The binder covers a surface of the target where an exposed strand edge runs beside a helix, with a neighboring stretch of sheet on the other side. The target is a bacterial protein containing a HicB-like antitoxin domain, and the binder is a 93-residue minibinder.

Target sequence: MKRTIKAFIHKSDTHYVAECLEISVVTQGKTLDETIANLQEAVGLHLEGEDPAEFGLAPHPTLLVTIELESRVA

Starting binder sequence: MKRKRMTILIDVSVEELLKAPDPFEYLYSLADEFLKERGIENYNIEKIQFILKNEEGKPVFLSKDDETFEKRIKAHEKGRVKAIFSIIYEEEQ

Predicted starting complex, target first:
């Protein structure tokens, strides 16, 4: 069973979008901090009252967040 | 086909929500944008909830059917709320 839920954050127009791989959760926020907080909230809501094993997850899984940023280009 | 559940959380401007001609059609359009970006066109929105803060600063979940819904949303008129969409969709095998 997996001990982590992987999430990917990228910038879209004026906000960030976070998306999970192991579970179907999508969030957004105006800042990275807000987006991460929203992601934690949404994951909690998605799993509330559910058995993590149904998603192939260990109890109390952690989040591993990968953030895609624009590089500086001259 | 396989039925799957998705949770979408979107920050929503209360001012924009309240001035929309149909606030729920506005909310549906926001969720539809995320689903289209993921290539999901066959889905049902089962539930929309809102996260508000109470006097202690703790989150309070509201549904559109809550009798206090309009009062609580208008109390945040100049702010933002988090709208939570519970989605059911079908995925091909």
């Amino acid at each position: 069973m997996k001990r982590t839920i992987k999430a990917f954050i990228h910038k879209s127009d004026t906000h960030y979008v976070a998306e999970c791989l192991e579970i179907s959760v999508v969030t957004q926020g105006k800042t990275l901090d807000e987006t991460i907080a929203n992601l934690q909230e949404a994951v909690g809501l998605h799993l509330e009252g559910e058995d993590p094993a149904e998603f192939g997850l260990a109890p109390h899984p952690t989040l591993l967040v990968t953030i895609e940023l624009e590089s500086r280009v001259a | 086909m396989k039925r799957k559940r998705m949770t979408i959380l979107i920050d929503v401007s209360v001012e924009e929500l309240l001035k929309a001609p149909d606030p729920f059609e506005y909310l549906y359009s926001l969720a539809d944008e995320f689903l289209k970006e993921r290539g999901i066109e066959n889905y049902n929105i089962e539930k929309i909830q809102f996260i508000l803060k109470n006097e202690e600063g703790k989150p309070v979940f509201l549904s559109k059917d809550d009798e206090t819904f309009e009062k609580r949303i208008k109390a945040h008129e100049k702010g933002r709320v988090k709208a939570i969409f519970s989605i059911i969709y079908e995925e091909e095998q």

The binder's first strand pairs with the target's edge strand from Ser24 to Gln28. Its second helix lies over target Val17, Glu19 and Val26, while its other strands face the target helix bearing Asn38, Glu41 and Leu45. All structures, and all gains, losses and neutral effects reported here, are computational estimates, not measurements. Each step makes substitutions in the parent, meaning the best binder up to that point.

## Step 1: Ile10, Arg38 and Tyr89

It seems from the prediction that p.Ile10Val, p.Arg38Gln and p.Tyr89His, placed together in the starting design, are highly unfavorable to binding. In the parent, Ile10 rests against target Gln28, Arg38 forms a salt bridge with target Glu19, and Tyr89 hydrogen-bonds to target Ser24. The variant cannot be placed reliably on the target. Losing the arginine's charge is a plausible cause, but the substitutions cannot be judged separately. The parent stays.

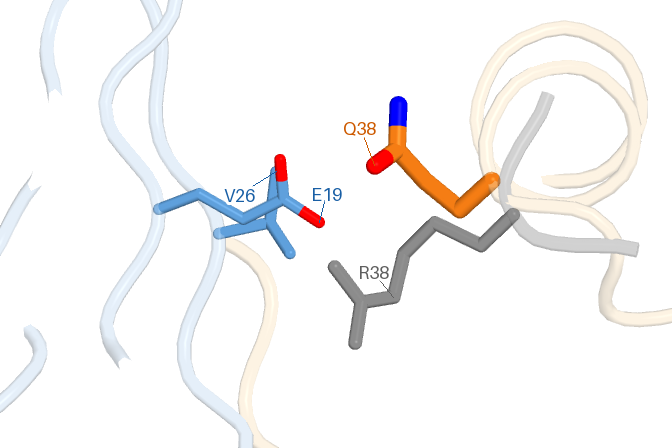
Binder p.Arg38Gln, overlaid on the parent's pose near target Glu19 and Val26, with the old side chain gray, the new one orange and target residues blue. Dashes in these pictures mark polar contacts in a single prediction; only those that persist from model to model count as bonds in the text.

## Step 2: Thr7

The p.Thr7Trp substitution severely compromises predicted affinity and is dropped. Binder Thr7, in the first strand, makes backbone hydrogen bonds with target Ser24 and Val26, and both touches and hydrogen-bonds to target His46. With tryptophan, no dependable binding arrangement emerges. The indole is probably too bulky for a site that suits a small hydroxyl-bearing residue.

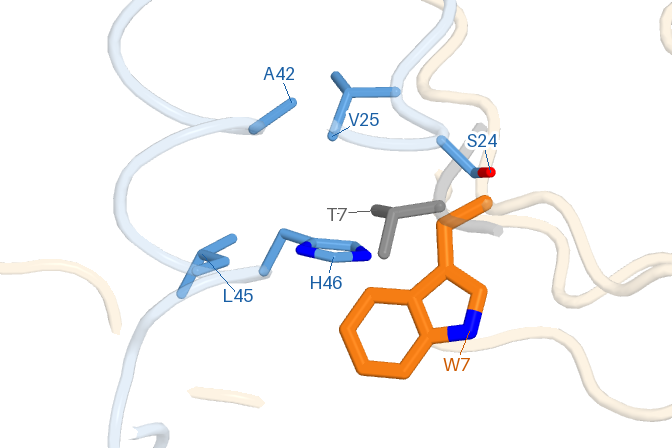
Binder p.Thr7Trp with target Ser24, Val25, Ala42, Leu45 and His46.

## Step 3: Ile84

Swapped into the parent, p.Ile84Val boosts modelled binding and is carried forward. Both side chains reach from the binder's fourth strand to target Leu45, while elsewhere binder Phe34 loses touch with target Val17. A shorter side chain may sit more comfortably against the helix, but the contacts do not explain the gain.

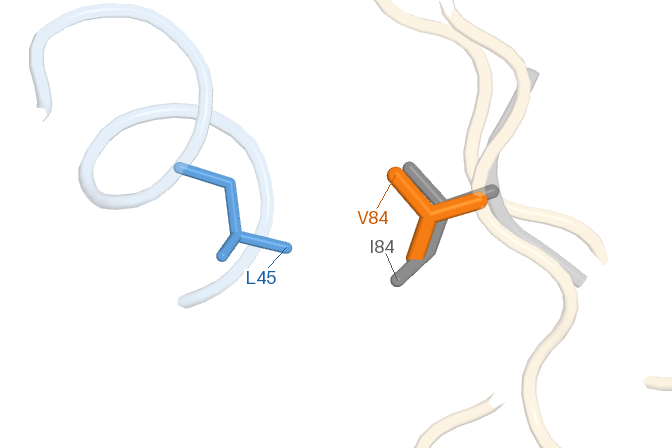
Binder p.Ile84Val beside target Leu45.

## Step 4: Leu9

It seems that p.Leu9Phe is very unfavorable to computed binding, so the parent is retained. Binder Leu9 hydrogen-bonds through its backbone to target Val26 and Thr27, and nestles its side chain against Asn38, Glu41 and Ala42 of the target helix. The variant's position on the target is uncertain. A rigid aromatic ring likely fits poorly between strand and helix.

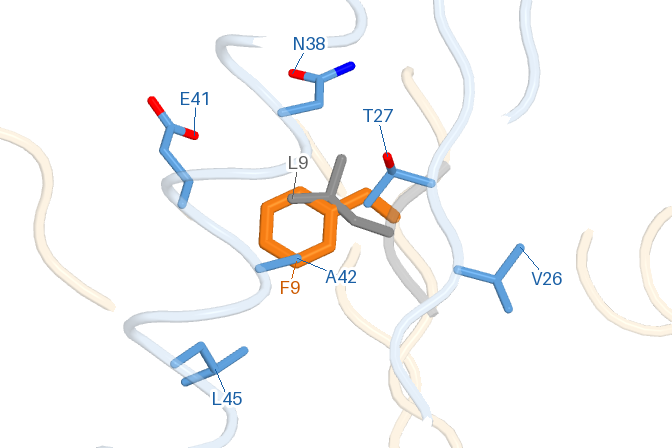
Binder p.Leu9Phe among target Val26, Thr27, Asn38, Glu41, Ala42 and Leu45.

## Step 5: Pro23, Phe34 and Val84

Together, p.Pro23Ile, p.Phe34Leu and p.Val84Asp boost predicted affinity, and all three enter the parent. Position 23, in the binder's second helix, has no stable target contact with either residue. Further along that helix, Phe34 lies against target Val26 and Gln28, whereas Leu34 meets Val17 and Val26, a natural pairing of aliphatic groups. Asp84 still touches target Leu45 despite its charge.

Binder Leu9 now reaches target Leu45 too. Binder Asp11 is no longer close to the like charge of target Glu34, and binder Ile51 leaves target Glu41. Better nonpolar packing may account for the gain, though no single substitution can take the credit.

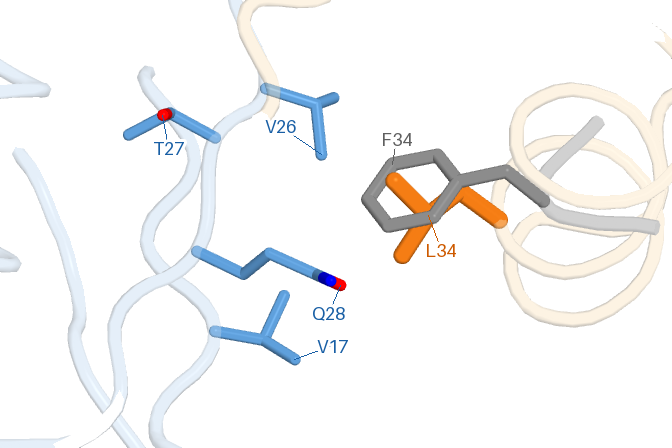
Binder p.Phe34Leu with target Val17, Val26, Thr27 and Gln28.

## Step 6: Leu34

Introduced into the parent, p.Leu34Trp impairs modelled binding and is not kept. Tryptophan preserves the contacts with target Val17 and Val26 and adds Gln28, while binder Asp11 gains a hydrogen bond to target Asn38. These additions do not explain the decline. Possibly the large ring sits less well over the valines than leucine does.

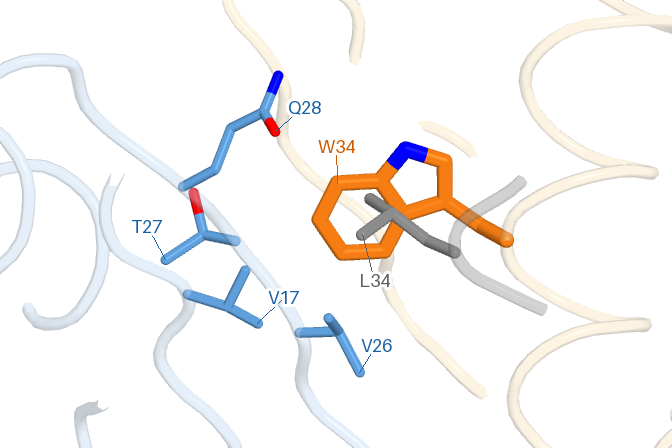
Binder p.Leu34Trp over target Val17, Val26, Thr27 and Gln28.

## Step 7: Lys82

The prediction suggests that p.Lys82Asp is strongly unfavorable to binding, and the parent stands. From the fourth strand, binder Lys82 hydrogen-bonds to target Asn38 and forms a salt bridge with Glu41. The variant finds no trustworthy placement. Aspartate is shorter and oppositely charged, so it probably forfeits both interactions and repels the glutamate.

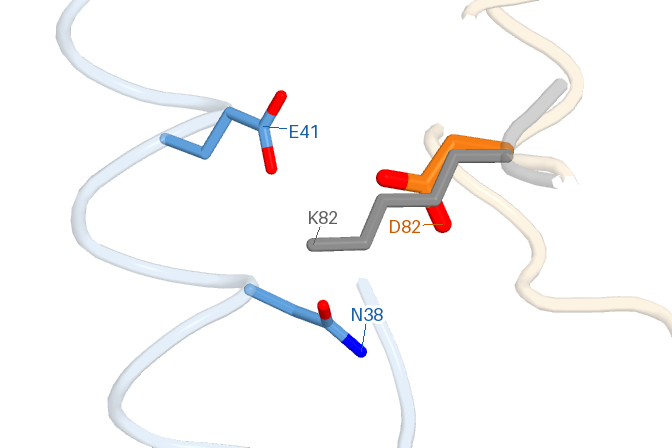
Binder p.Lys82Asp, overlaid on the parent's pose near target Asn38 and Glu41.

## Step 8: Leu62

The p.Leu62Val substitution raises computed affinity and joins the parent. Neither residue at this third-strand position holds a contact with the target. Elsewhere, binder Asp11 gains a backbone hydrogen bond to target Gln28 and a hydrogen bond to Asn38, although it comes near target Glu34 again. Binder Arg80 is no longer close to the like charge of target Lys30. The benefit appears indirect, perhaps because valine, which favors strands, adjusts the binder's sheet.

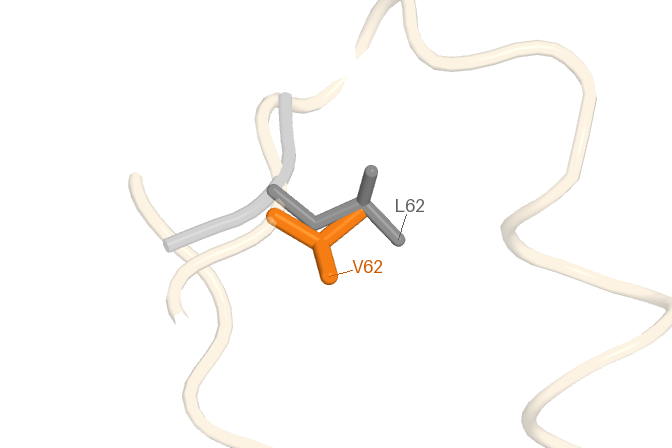
Binder p.Leu62Val, with no target residue close enough to be drawn.

## Step 9: Ile8

Swapped into the parent, p.Ile8Val leaves predicted binding about the same and is not adopted. In the binder's first strand, Ile8 only grazes target Val26, while Val8 settles against it. Binder Arg5 gains contact with target His46, and binder Leu34 with target Thr27 and Gln28, but binder Met6 loses target Val26. The packing seems to be redistributed without net benefit.

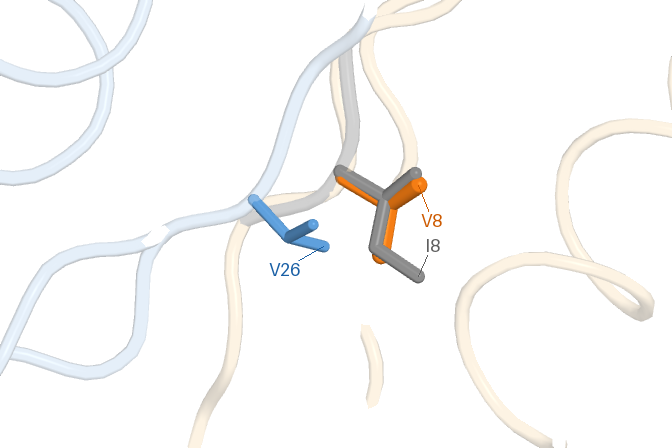
Binder p.Ile8Val next to target Val26.

## Step 10: Ile8, Pro59 and Asp66

It seems that p.Ile8Val, p.Pro59Gln and p.Asp66Glu, combined in the parent, are favorable to modelled binding, and all are carried forward. Val8 again meets target Val26 as binder Met6 leaves it, and binder Leu34 again extends to target Thr27 and Gln28. Position 59, in a loop, and position 66, in the third helix, make no lasting target contact before or after.

A new salt bridge joins binder Lys53 to target Glu41. Since p.Ile8Val alone is neutral, the gain probably needs one or both of the other substitutions, perhaps acting through this bridge.

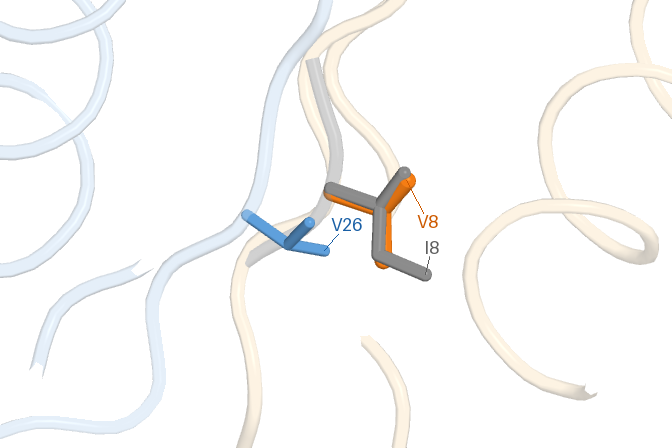
Binder p.Ile8Val and the nearby target Val26.

## Step 11: Val8

The p.Val8Arg substitution sharply lowers expected affinity and is discarded. Binder Val8 sits against target Val26, whereas the arginine variant yields no reliable model of the complex. Isoleucine and valine both serve here, which suggests that the position needs a nonpolar, strand-forming residue and cannot accommodate a long charged one.

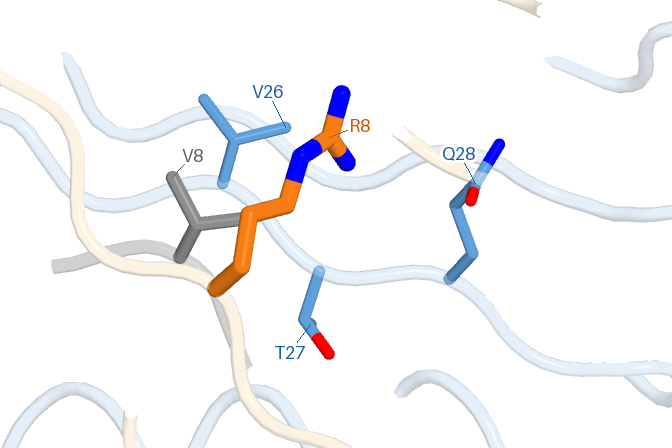
Binder p.Val8Arg with target Val26, Thr27 and Gln28.

## Step 12: Lys4, Thr7 and Arg38

Placed in the parent, p.Lys4Thr, p.Thr7Phe and p.Arg38Tyr greatly impair predicted binding, and none is kept. Position 4 loses a faint contact with target Ser24. Phe7 preserves the backbone pairing and touches target Val25 and His46, but cannot make threonine's hydrogen bond to His46. Tyr38 hydrogen-bonds to target Glu19, giving up the salt bridge and the contact with Val26.

Binder Arg5 also loses its hydrogen bonds to target His46 and its salt bridge with Glu50. New contacts from binder Met6 to target Val26 and binder Glu37 to target His15 do not compensate. The lost polar interactions may explain the decline, though the blame cannot be divided.

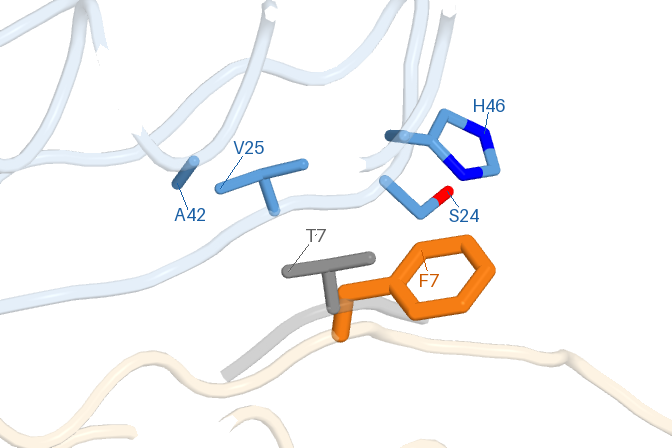
Binder p.Thr7Phe with target Ser24, Val25, Ala42 and His46.

## Step 13: Met6, Glu37 and Lys82

It appears that p.Met6Asn, p.Glu37Ile and p.Lys82Asn together are unfavorable to computed binding, so the parent remains. Asn6 keeps methionine's contact with target Ser24, and Ile37, in the second helix, rests on target Val17, which glutamate only brushes. Asn82 loses lysine's bonds to target Asn38 and Glu41 and scarcely reaches the latter.

Binder Asp84 now lies near the like charge of target Glu41, and binder Leu9 loses target Leu45. Removal of the lysine is a likely contributor, consistent with step 7, but it is not isolated here.

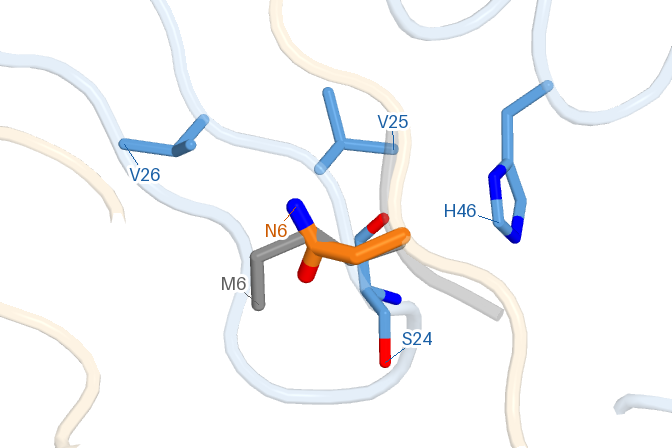
Binder p.Met6Asn with target Ser24, Val25, Val26 and His46.

## Step 14: Leu9, Ile10 and Glu33

The substitutions p.Leu9Pro, p.Ile10Tyr and p.Glu33Gly badly compromise modelled affinity and are set aside. In the parent, Leu9 links the target's edge strand and helix, Ile10 touches target Gln28, and Glu33 skims target His15. How the variant would bind is unresolved. Proline lacks the backbone NH used in strand pairing, making it the main suspect, although tyrosine's bulk or glycine's loosening of the second helix could contribute.

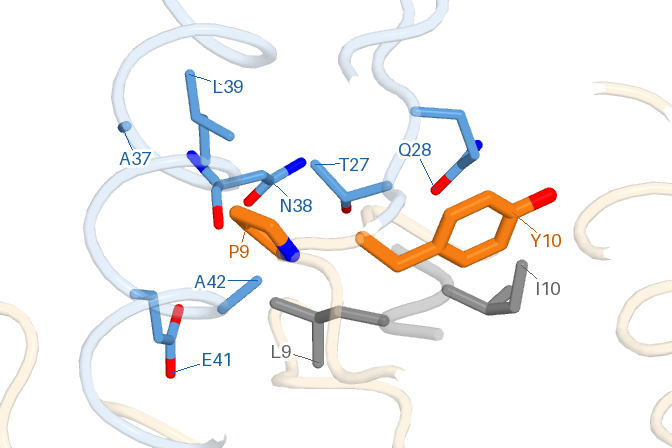
Binder p.Leu9Pro and p.Ile10Tyr, overlaid on the parent's pose near target Thr27, Gln28, Asn38, Glu41 and Ala42.

## Step 15: Arg5, Leu34 and Arg38

Swapped into the parent, p.Arg5Gln, p.Leu34His and p.Arg38Thr strongly impair predicted binding, and the parent is unchanged. The variant has no credible position on the target. It removes the charges that pair binder Arg5 with target Glu50 and binder Arg38 with target Glu19, and puts a polar ring where leucine covers target Val17 and Val26. Any of these could matter.

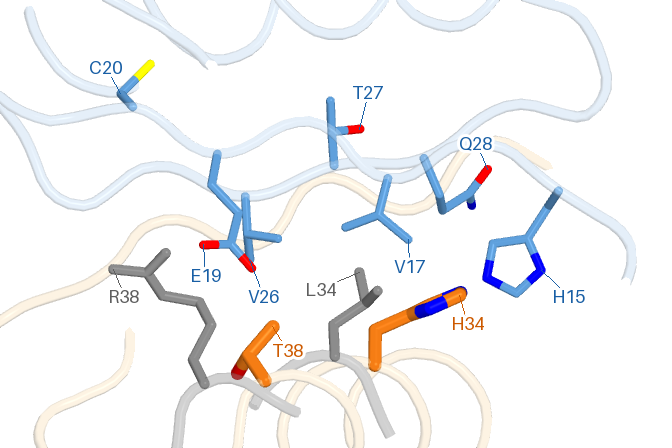
Binder p.Leu34His and p.Arg38Thr with target His15, Val17, Glu19, Val26 and Gln28.

## Step 16: Leu34, Arg38 and Lys82

It seems that p.Leu34His, p.Arg38Thr and p.Lys82His are jointly very unfavorable to modelled binding, and they are not retained. The binder shifts on the target. His34 leaves the valines and only grazes target Asp13, while Thr38 holds no contact. His82 trades target Asn38 and Glu41 for a hydrogen bond and packing with Gln28, and binder Leu9 loses target Leu45. Keeping Arg5 is evidently not enough to hold the original arrangement when these three side chains change.

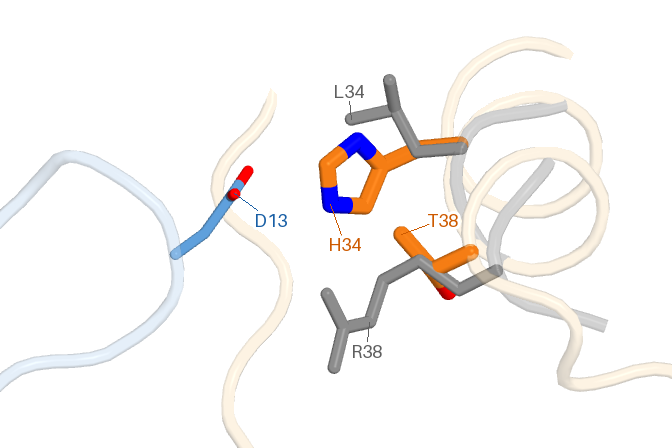
Binder p.Leu34His and p.Arg38Thr near target Asp13, with the parent overlaid on the variant's pose.

## Step 17: Lys4, Leu34 and Arg38

The combination of p.Lys4Arg, p.Leu34Arg and p.Arg38Ala reduces predicted affinity and is dropped. Position 4 loses its slight contact with target Ser24. Arg34 still covers target Val17, Val26 and Gln28, presumably with its aliphatic stem, and exchanges Thr27 for packing and a hydrogen bond with His15. Ala38 hardly reaches target Glu19 or Val26, and binder Met6 replaces Val8 against that valine. The new hydrogen bond may be poor compensation for the lost Glu19 salt bridge.

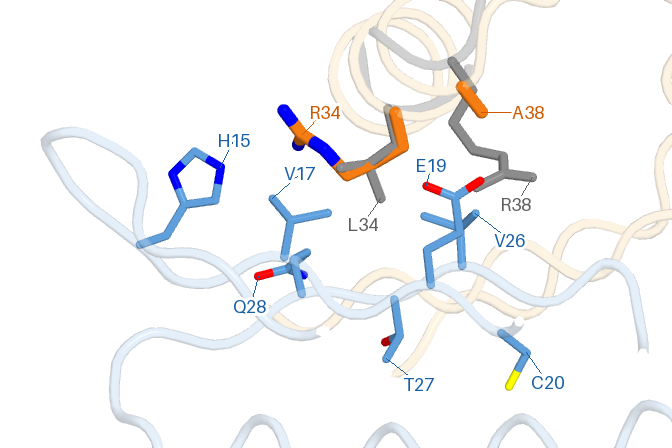
Binder p.Leu34Arg and p.Arg38Ala with target His15, Val17, Glu19, Val26 and Gln28.

## Step 18: Val60

Introduced into the parent, p.Val60Met does not appreciably alter computed binding, and the parent is kept. Neither side chain at this third-strand position engages the target steadily, which fits the neutral result.

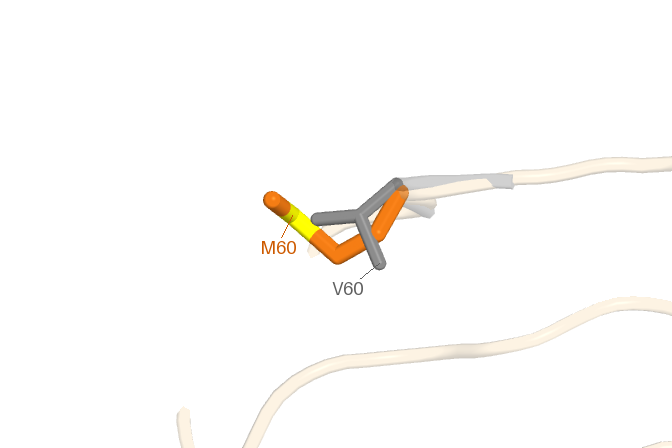
Binder p.Val60Met, with no target residue near enough to be drawn.

## What the target wants from a binder

The best design is the one from step 10, predicted to bind far better than the start, with a confidently modelled interface. Relative to the start it carries p.Ile8Val, p.Pro23Ile, p.Phe34Leu, p.Pro59Gln, p.Leu62Val, p.Asp66Glu and p.Ile84Asp.

Final binder sequence: MKRKRMTVLIDVSVEELLKAPDIFEYLYSLADELLKERGIENYNIEKIQFILKNEEGKQVFVSKDEETFEKRIKAHEKGRVKADFSIIYEEEQ

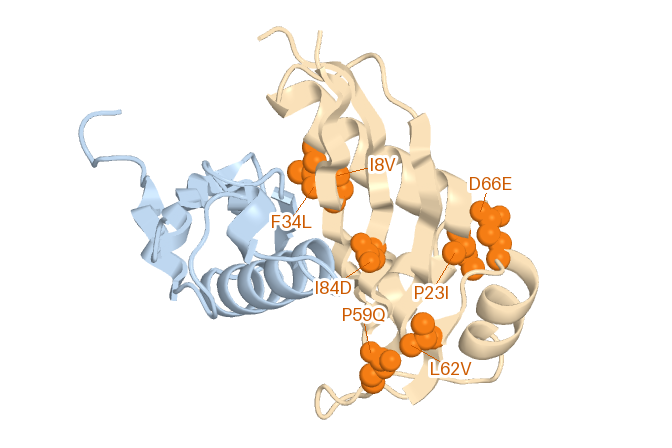
The whole final complex, with the target pale blue, the binder pale orange and the side chains that differ from the start as orange spheres.

The predictions favor a binder strand paired with target Ser24 through Gln28 and lined with modestly sized side chains. That means threonine at binder position 7 for target His46, valine or isoleucine at 8 near target Val26, and leucine at 9 against the target helix. Leucine at binder position 34 suits target Val17 and Val26. Position 84 meets target Leu45 with either valine or aspartate, though only valine's advantage is shown in isolation.

Around this core, the predictions favor positive charges facing the target's glutamates: binder Arg5 for Glu50, Arg38 for Glu19, and Lys53 and Lys82 for Glu41. The evidence is most direct for Lys82, since the arginines change only alongside other residues and Lys53 is never varied. Positions away from the interface, such as 62, can also help indirectly.

The predictions argue against aromatic bulk at binder positions 7 and 9, arginine at 8, tryptophan at 34 and a negative charge at 82. Less conclusively, they also disfavor proline in the pairing strand and any replacement of Arg38.